Mutating a nanobody against a Roadblock/LAMTOR2 domain

The target was a Roadblock/LAMTOR2 domain-containing protein from Zoogloeaceae. Its site comprised a helix face bearing aromatic and charged side chains, a neighbouring strand and the loop between them.

Target sequence: MSAQHALQQVLHTPNVLGYVLCGADGQVVARDGRETDALTGVLVHFTRVAGQFGQRFGLDSFHEAQIHGKPLTVLCLPWQGGALGVVLDSRARLAEVALTVRRAMDGE

Starting nanobody: EVQLVESGGGLVQAGGSLRLFCAASGFTLSEYHVAWLRQAPGKRREWVALIMDDGLLVYADSVKDRFTISRDNAKNTVSLQMNSLKPEDTAIYFCARENDDDPGLWGQGTQVTVSS

Computed backbone of the complex, before any changes:
């Protein structure tokens, strides 16, 4: 399954508004859906900062992180050396969305 | 001298709450990204929560909905409110800062022990 196909499954998950995929160096690789302009800035900034903390303090990669900025809630998952950020509707059940996204990513 | 000092740790029963504090001296915390990290005996250090210099809050999945990071600029402190504590939360908790220009800095840590 291609990365593009997996990302389309993510986008069609209930209560997911959009996504942004960043590479290891913080470059945007793909984006689709709504609210992705704000998400892009947030994800790139977080990914760079998390990498700096990991290198300086000897941390493993995060498994999953939730970014809380008003008005956006972003689910952030590591993918292929970078990060996938997913913007969620206020009605989203975060655990259900995270499971669905992980299943889609694992199908690669 | 540039320093981070953690406090507020202790012994608490499962289901209980604690509030940790990270006090900065010699610099302004709001100019940095500040994280709470933790390390349990025999395990690798892991991050718990992050407040970015622009105010964005980030949580590890294992603590989401139970822990809240916040910053008090007037007191130059960052805190971690820990609710619904579990034995798995037992660790030494460290406060750490980071930005592009300065060396990383962390404190000596504060012990949190959650009994079942």
């Amino acid at each position: 399954m291609s990365a593009q196909h997996a990302l389309q499954q993510v986008l069609h998950t209930p209560n997911v508004l959009g996504y942004v995929l960043c590479g290891a160096d913080g470059q945007v690789v793909a984006r689709d859906g709504r609210e992705t302009d704000a998400l892009t800035g947030v994800l790139v900034h977080f990914t760079r900062v998390a990498g700096q903390f990991g290198q300086r303090f000897g941390l493993d990669s995060f498994h999953e992180a939730q970014i809380h900025g008003k008005p956006l809630t972003v689910l952030c998952l590591p993918w292929q050396g970078g990060a996938l950020g997913v913007v969620l509707d206020s009605r989203a059940r975060l655990a259900e969305v995270a499971l669905t996204v992980r299943r889609a990513m694992d199908g690669e | 001298e540039v320093q981070l000092v953690e406090s507020g740790g202790g012994l608490v029963q499962a289901g209980g709450s604690l509030r940790l504090f990270c006090a900065a001296s010699g610099f302004t915390l709001s100019e940095y990204h500040v994280a709470w990290l933790r390390q349990a005996p025999g395990k690798r250090r892991e991050w718990v929560a992050l407040i970015m210099d622009d105010g964005l809050l980030v949580y590890a999945d294992s603590v989401k909905d139970r822990f809240t990071i916040s910053r008090d600029n007037a007191k130059n402190t960052v805190s971690l409110q820990m609710n619904s504590l579990k034995p798995e939360d037992t660790a030494i908790y460290f406060c750490a800062r980071e930005n592009d220009d300065d060396p990383g800095l962390w404190g000596q840590g504060t012990q949190v022990t959650v009994s079942s």

All structures and outcomes here were computed, so they are predictions of binding rather than measurements. Numbering runs sequentially along each chain, not by an antibody scheme. Mutations are always in the binder, and target residues are labelled as such. Each round began from the current lead, initially the starting nanobody, and was compared with it.

Round 1 made M52L, G55D and Y59S in CDR2. M52 lay against target H45, F46 and V49, G55 had no steady contact, and Y59 paired its backbone with target Q66 while resting on target H68. On this prediction, the set would make binding no different, and the lead stayed. L52 reached only target H45, D55 found no partner, and S59 kept the pairing and hydrogen-bonded to target H68. Backbone pairing needs no particular side chain, which may explain why serine was tolerated.

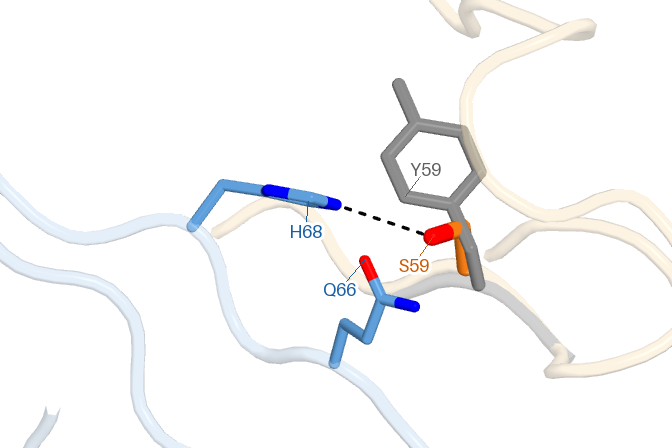
Y59S beside target Q66 and H68, with the old side chain gray, the new one orange and target residues blue. Only one of the repeated predictions is pictured each time, with dashes for its possible hydrogen bonds; the text follows the consensus of the predictions, so the two can differ.

Round 2 combined V34L in CDR1 with A96I and N99V in CDR3. A96 touched target F57, while V34 and N99 only grazed target F53 and R56, respectively. Predicted affinity fell sharply, and the set was dropped. The variant could not be placed reliably, so no contacts explain the loss.

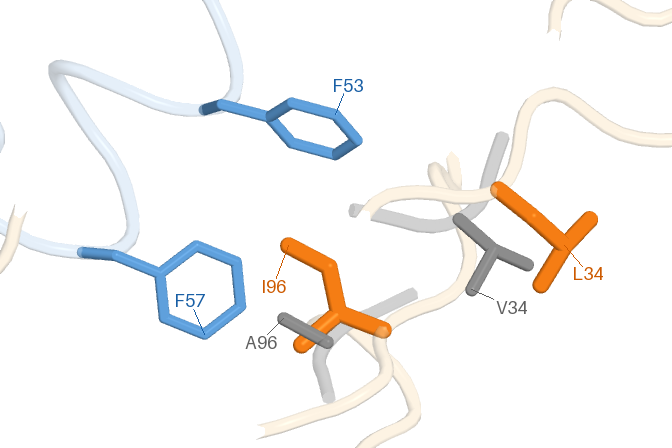
A96I and V34L with target F53 and F57.

Round 3 tried V34T, M52L and E98N. Besides the contacts of V34 and M52, this involved E98 in CDR3, which lay against target Q52, F53 and R56 and formed a salt bridge with that arginine. The variant was a comparable predicted hit, and the lead was unchanged. T34 remained peripheral and L52 again touched only target H45. N98 kept target F53 and hydrogen-bonded to R56, suggesting that a neutral polar group could stand in for the charge.

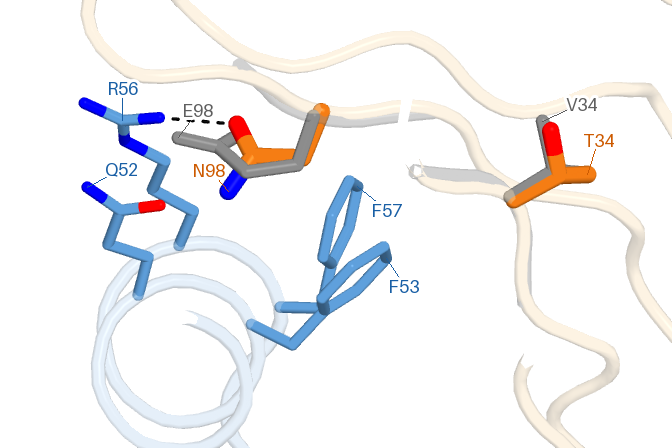
E98N and V34T with target Q52, F53, R56 and F57.

Round 4 paired M52L, at the helix contact, with E98F, at the salt bridge. Predicted affinity was compromised, and neither was kept. F98 met target V49, Q52, F53 and F57 but offered R56 no polar partner, and binder H33 and L50 lost touch with target F53 and F46, respectively. Since M52L had appeared in two neutral sets, the bulky ring was the likelier cause.

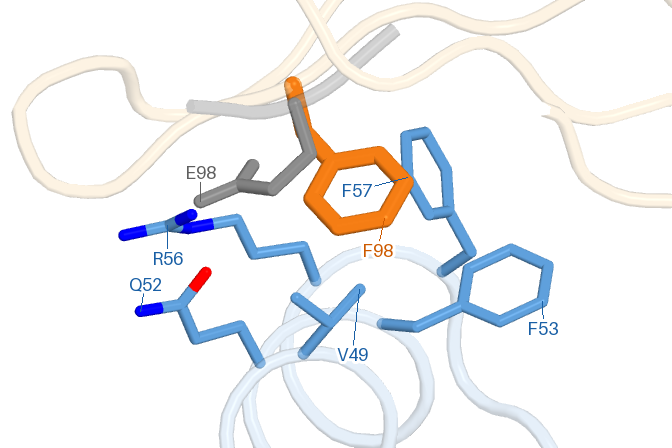
E98F among target V49, Q52, F53, R56 and F57.

Round 5 made H33N and E98L. H33 in CDR1 rested on target V49 and F53, and E98 paired with target R56. On this prediction, binding would be much weaker, and the pair was discarded. No dependable pose emerged. Losing both a ring against the helix and a partner for the arginine could account for that.

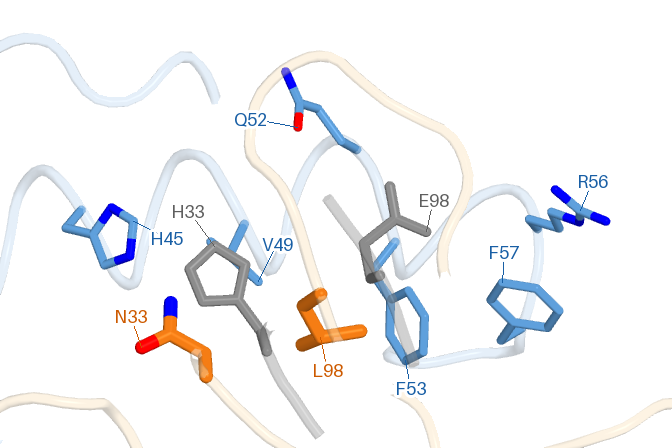
E98L and H33N with target H45, V49, Q52, F53, R56 and F57.

Round 6 introduced A35K and R97M. A35 in CDR1 touched target F53, and R97 in CDR3 brushed target F53 and F57. Much of the predicted affinity was lost, so the lead stood. The model settled on no clear complex. Burying a lysine charge against phenylalanine may have been costly, although R97M could also have contributed.

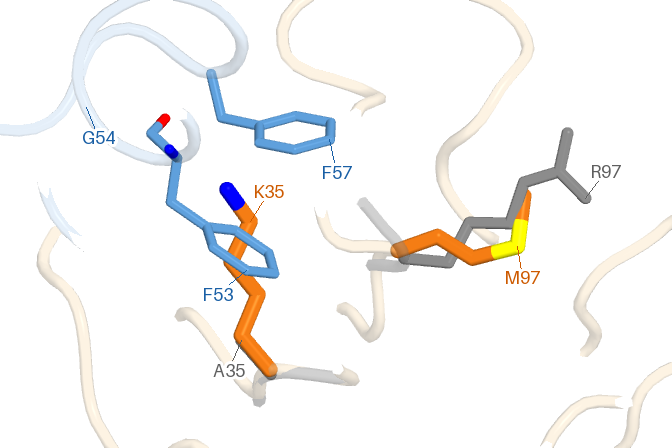
A35K and R97M laid onto the earlier pose, near target F53, G54 and F57.

Round 7 combined V34T, on the fringe of target F53, with M52F, where methionine spanned target H45, F46 and V49. This was a weaker predicted hit and was set aside. T34 stayed marginal, while F52 kept target H45 and F46 but missed V49. A rigid ring may fit this spot less well than an aliphatic chain.

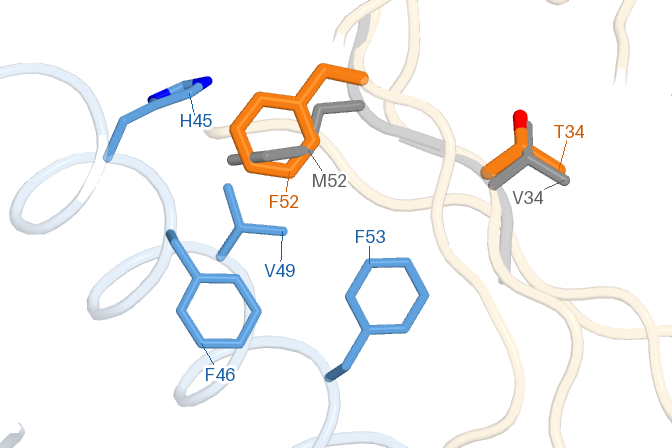
M52F and V34T with target H45, F46, V49 and F53.

Round 8 made H33S, L57Y and P103A. H33 covered target V49 and F53, L57 in CDR2 paired its backbone with target H68, and P103 in CDR3 grazed target R56. Modelled affinity was compromised, and the lead remained. S33 no longer reached target F53, and binder positions 57, 59 and 61 all lost their backbone bonds to the target strand. That unzipping plausibly outweighed a new hydrogen bond from binder D53 to target H45.

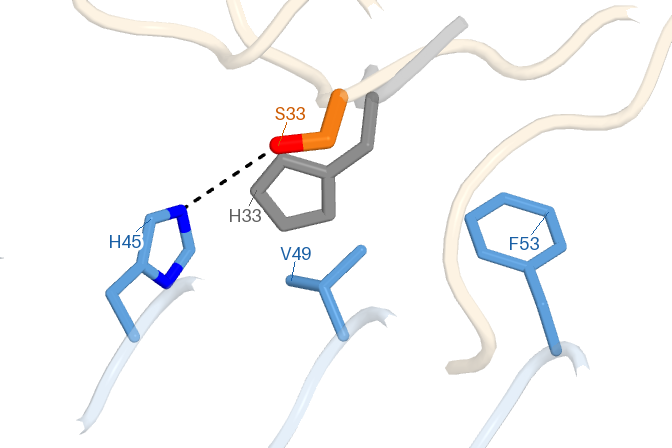
H33S beside target H45, V49 and F53.

Round 9 paired A35M with Y59S. A35 touched only target F53, and Y59 lay along target Q66 and H68. On this prediction, the pair would make binding stronger, and it became the current lead. M35 reached target L59 as well as F53, while S59 kept the backbone pairing and hydrogen-bonded to target H68. Methionine probably filled hydrophobic space that alanine had left empty, though it was never tested alone.

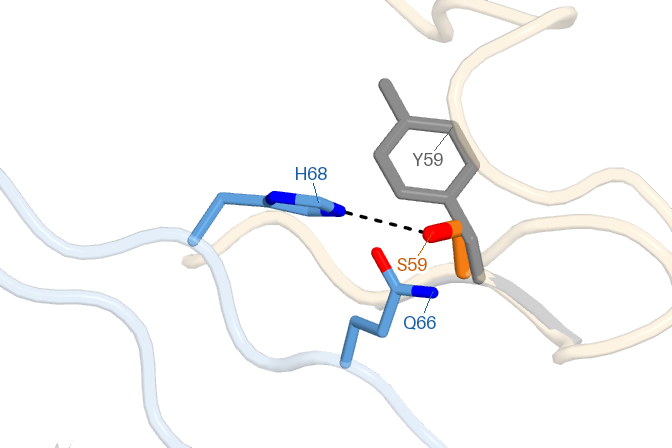
Y59S beside target Q66 and H68.

Round 10 made D54N and G55D in CDR2, with A96Y. D54 skimmed target H45, G55 had no steady partner, and A96 touched target F57. Predicted affinity was gained, and all three were carried forward. The pose shifted: Y96 met target F53, while N54 and D55 made only glancing contacts. Binder M35 moved from target L59 to F57, binder D53 bonded to target H45, and binder L56 reached target F46. The framework salt bridge from binder R44 to target D60 disappeared. The larger tyrosine may have helped reseat the binder against the helix.

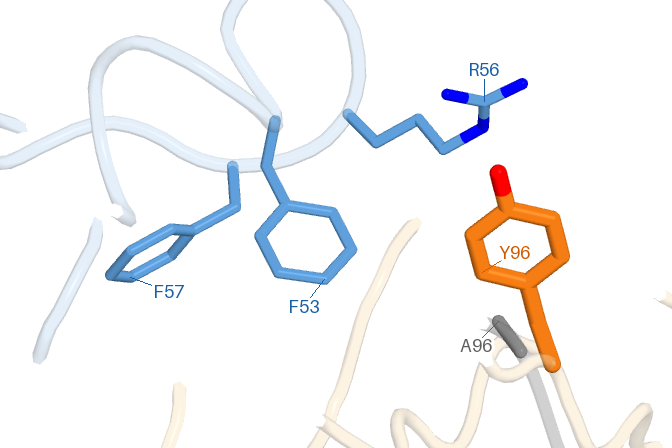
A96Y with target F53, R56 and F57.

Round 11 tried E31D, V34T and M52L. In this lead, CDR1 residues E31 and V34 had no steady contact, and M52 still spanned target H45, F46 and V49. The variant was a stronger predicted hit and became the current lead. D31 and T34 stayed clear of the target, and L52 touched target F46 and V49. These contacts do not explain the gain, but V34T and M52L had been part of a neutral set before, so E31D or the changed background may have mattered.

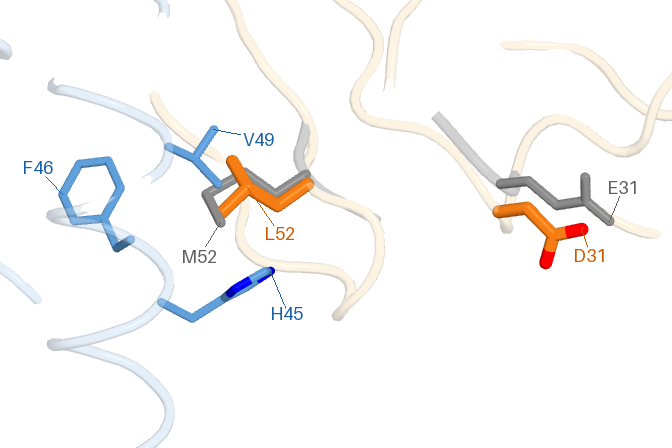
M52L and E31D with target H45, F46 and V49.

Round 12 introduced L56F, V58K and D100Y. In CDR2, L56 now nestled against target F46, A65, Q66 and I67, and V58 against target F46, F62 and A65. D100 in CDR3 formed a salt bridge with target R48. Predicted affinity was severely compromised, and the set was rejected. No credible pose was found. Added bulk, a charge in a hydrophobic patch and the loss of an ion pair were all possible causes.

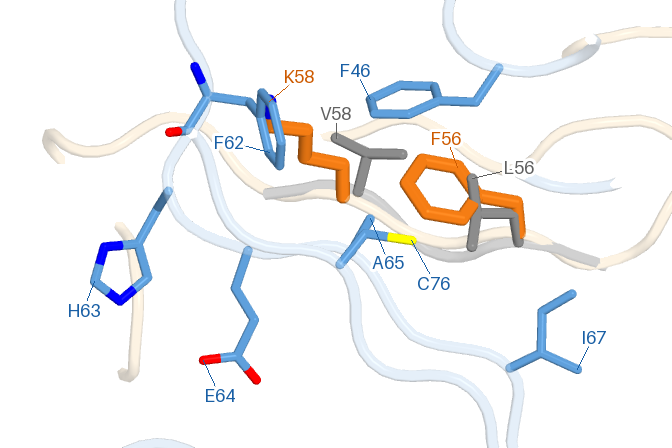
L56F and V58K laid onto the earlier pose, near target F46, F62, A65 and I67.

Round 13 made D55I, L56I and S59D. D55 brushed target Q66 and I67, L56 sat between helix and strand, and S59 now paired its backbone with target H63 and E64. On this prediction, binding would be far weaker, so the lead held. I55 gained a backbone bond to target H68 and D59 kept its pairing, but I56 lost target A65 and Q66. Binder H33, N54 and Y96 also lost contacts with target V49, H45 and R56, respectively. The altered strand fit may have pulled the binder away from the helix.

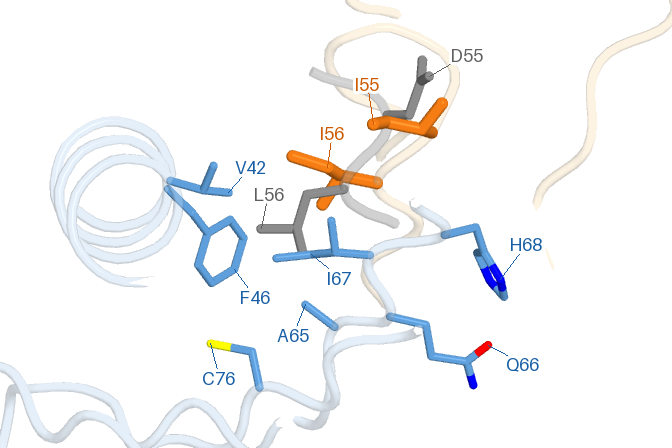
L56I and D55I with target V42, F46, A65, Q66, I67 and H68.

Round 14 combined M35A, Y96A and E98T. M35 touched target F53 and F57, Y96 now rested on target F57 and hydrogen-bonded to R56, and E98 held its salt bridge to the same arginine. Predicted affinity dropped steeply, and nothing was kept. A35 retained target F53, A96 retained target F57, and T98 hydrogen-bonded to target R56. However, the pose shifted, restoring the old framework salt bridge while binder L52 and N54 left target F46 and H45. The smaller side chains apparently could not support the lead's seating.

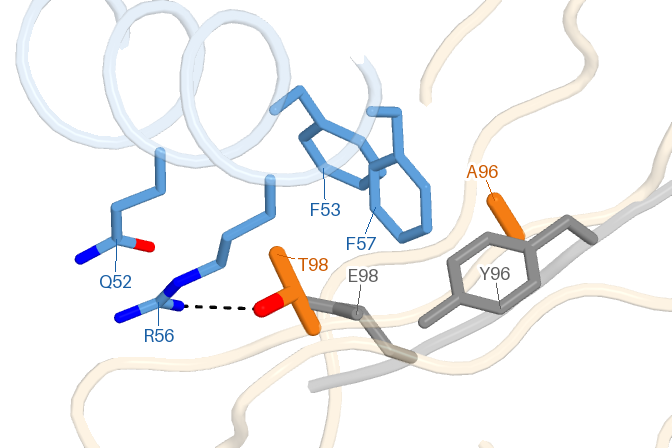
E98T and Y96A with target Q52, F53, R56 and F57.

Round 15 tried H33K, N54K and V58I. H33 lay on target V49 and F53, N54 on target H45, and V58 among target F46, F62 and A65. This was a far weaker predicted hit and was discarded. It had no trustworthy pose. The lysines may have been repelled by a helix carrying target R48 and R56, but the effect of V58I could not be separated.

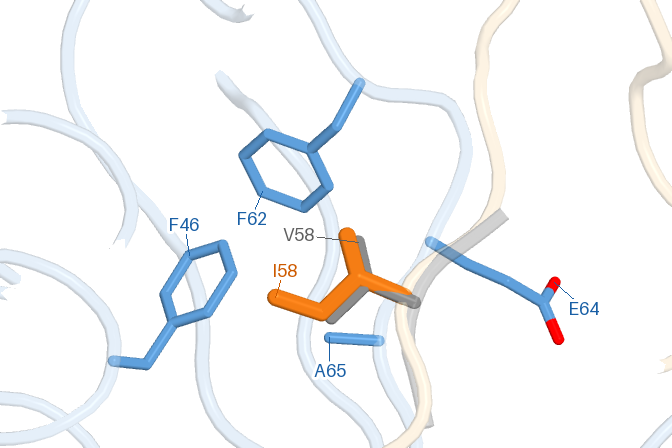
V58I with target F46, F62, E64 and A65.

Round 16 made the reversions N54D and Y96A. N54 touched target H45, and Y96 engaged target R56 and F57. Modelled affinity was badly compromised, and the lead stayed. D54 only skimmed target H45, and A96 kept target F57 without bonding to R56. The pose moved, the old framework salt bridge returned, and binder M35 and L52 lost target F57 and F46, respectively. The resemblance to round 14, which shared Y96A, pointed to the tyrosine as a support for the pose, although both rounds also cost the contact at binder position 54.

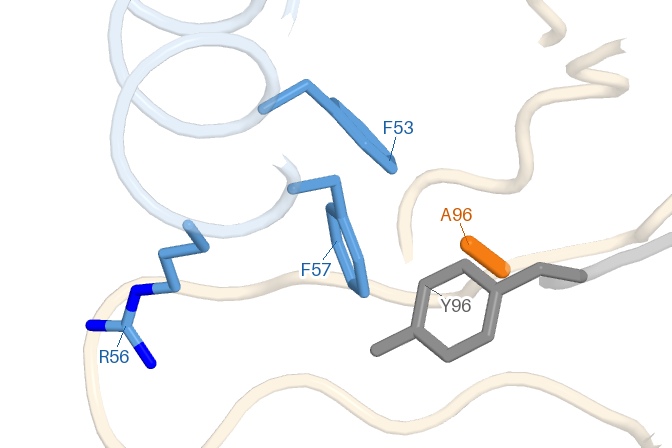
Y96A with target F53, R56 and F57.

Round 17 combined L52F, L57H and D100N. L52 touched target F46 and V49, L57 now paired its backbone with target Q66, and D100 bridged to target R48. On this prediction, binding would be much weaker, and the set was dropped. No pose was reliable enough to interpret. Phenylalanine at 52 and loss of the acid at 100 had each appeared in an earlier unfavourable set, so either may have contributed.

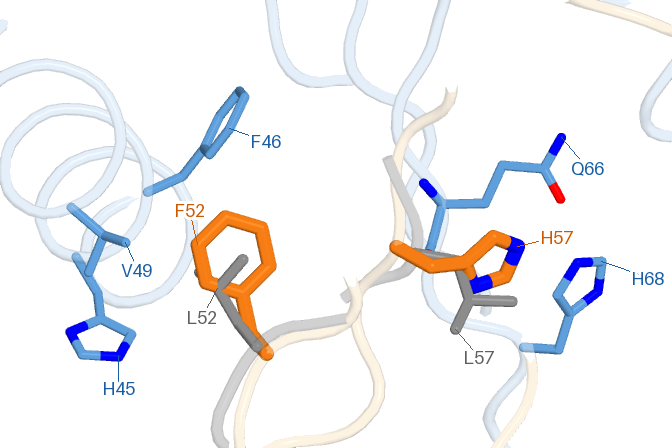
L52F and L57H laid onto the earlier pose, near target H45, F46, V49, Q66 and H68.

Round 18 made D53S and L57W in CDR2. D53 hydrogen-bonded to target H45, and L57 paired with target Q66. A large share of predicted affinity was lost, and the lead was retained. S53 hardly reached the histidine. W57 added contacts with target Q66, but binder S59 lost its backbone bonds to target H63 and E64. As with tyrosine in round 8, a large ring at 57 may have disturbed the strand pairing.

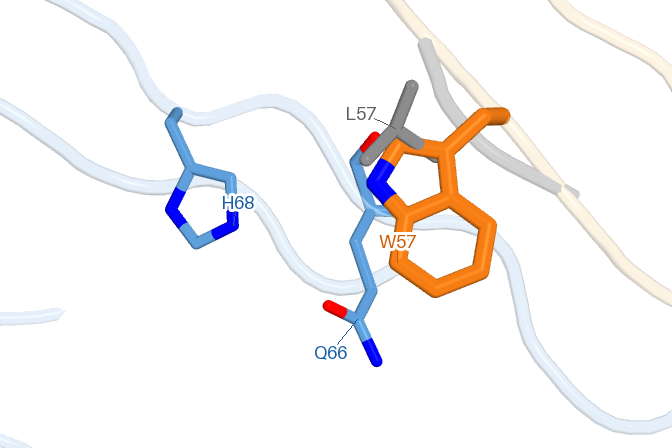
L57W beside target Q66 and H68.

The best design was the lead from round 11, carrying E31D, V34T, A35M, M52L, D54N, G55D, Y59S and A96Y. Its interface was modelled with confidence, and its predicted binding was far stronger than that of the starting nanobody.

Final sequence: EVQLVESGGGLVQAGGSLRLFCAASGFTLSDYHTMWLRQAPGKRREWVALILDNDLLVSADSVKDRFTISRDNAKNTVSLQMNSLKPEDTAIYFCYRENDDDPGLWGQGTQVTVSS

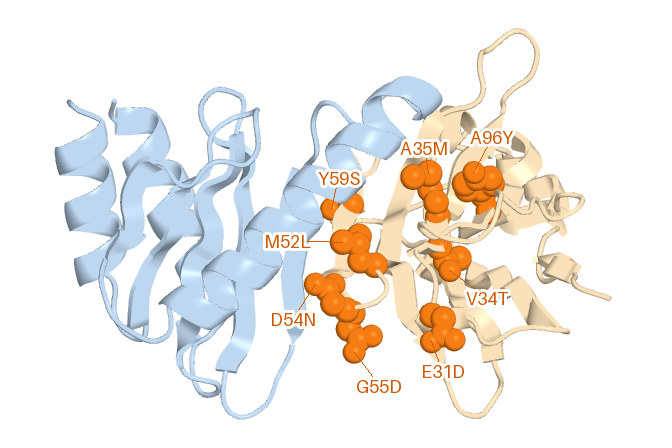
The whole final complex, with the target pale blue, the binder pale orange and side chains that differ from the start shown as orange spheres.

For this target, the predictions favoured close hydrophobic cover of the helix, although no mutation was tested alone. Binder H33, M35, L37, L50, Y96 and W106 gathered around target F53 and F57, with methionine at 35 and tyrosine at 96 preferred to alanine. Aliphatic L52, L56 and V58 surrounded target F46, and framework W47 covered target L59 and F62.

They also favoured polar partners beside that core: an acid or amide at binder 98 for target R56, an acid at 100 for target R48, and D53 and N54 next to target H45. Along the target strand, the preference was for intact backbone pairing through binder L57 and S59.

The changes to avoid, judging by the sets in which they appeared, were lysine at binder 33, 35, 54 or 58, aromatic rings at 52, 56 or 57, purely hydrophobic side chains at 98, and removal of the histidine at 33 or the tyrosine at 96. Extra local contacts did not help predicted binding when the grip on the helix or the strand was loosened elsewhere.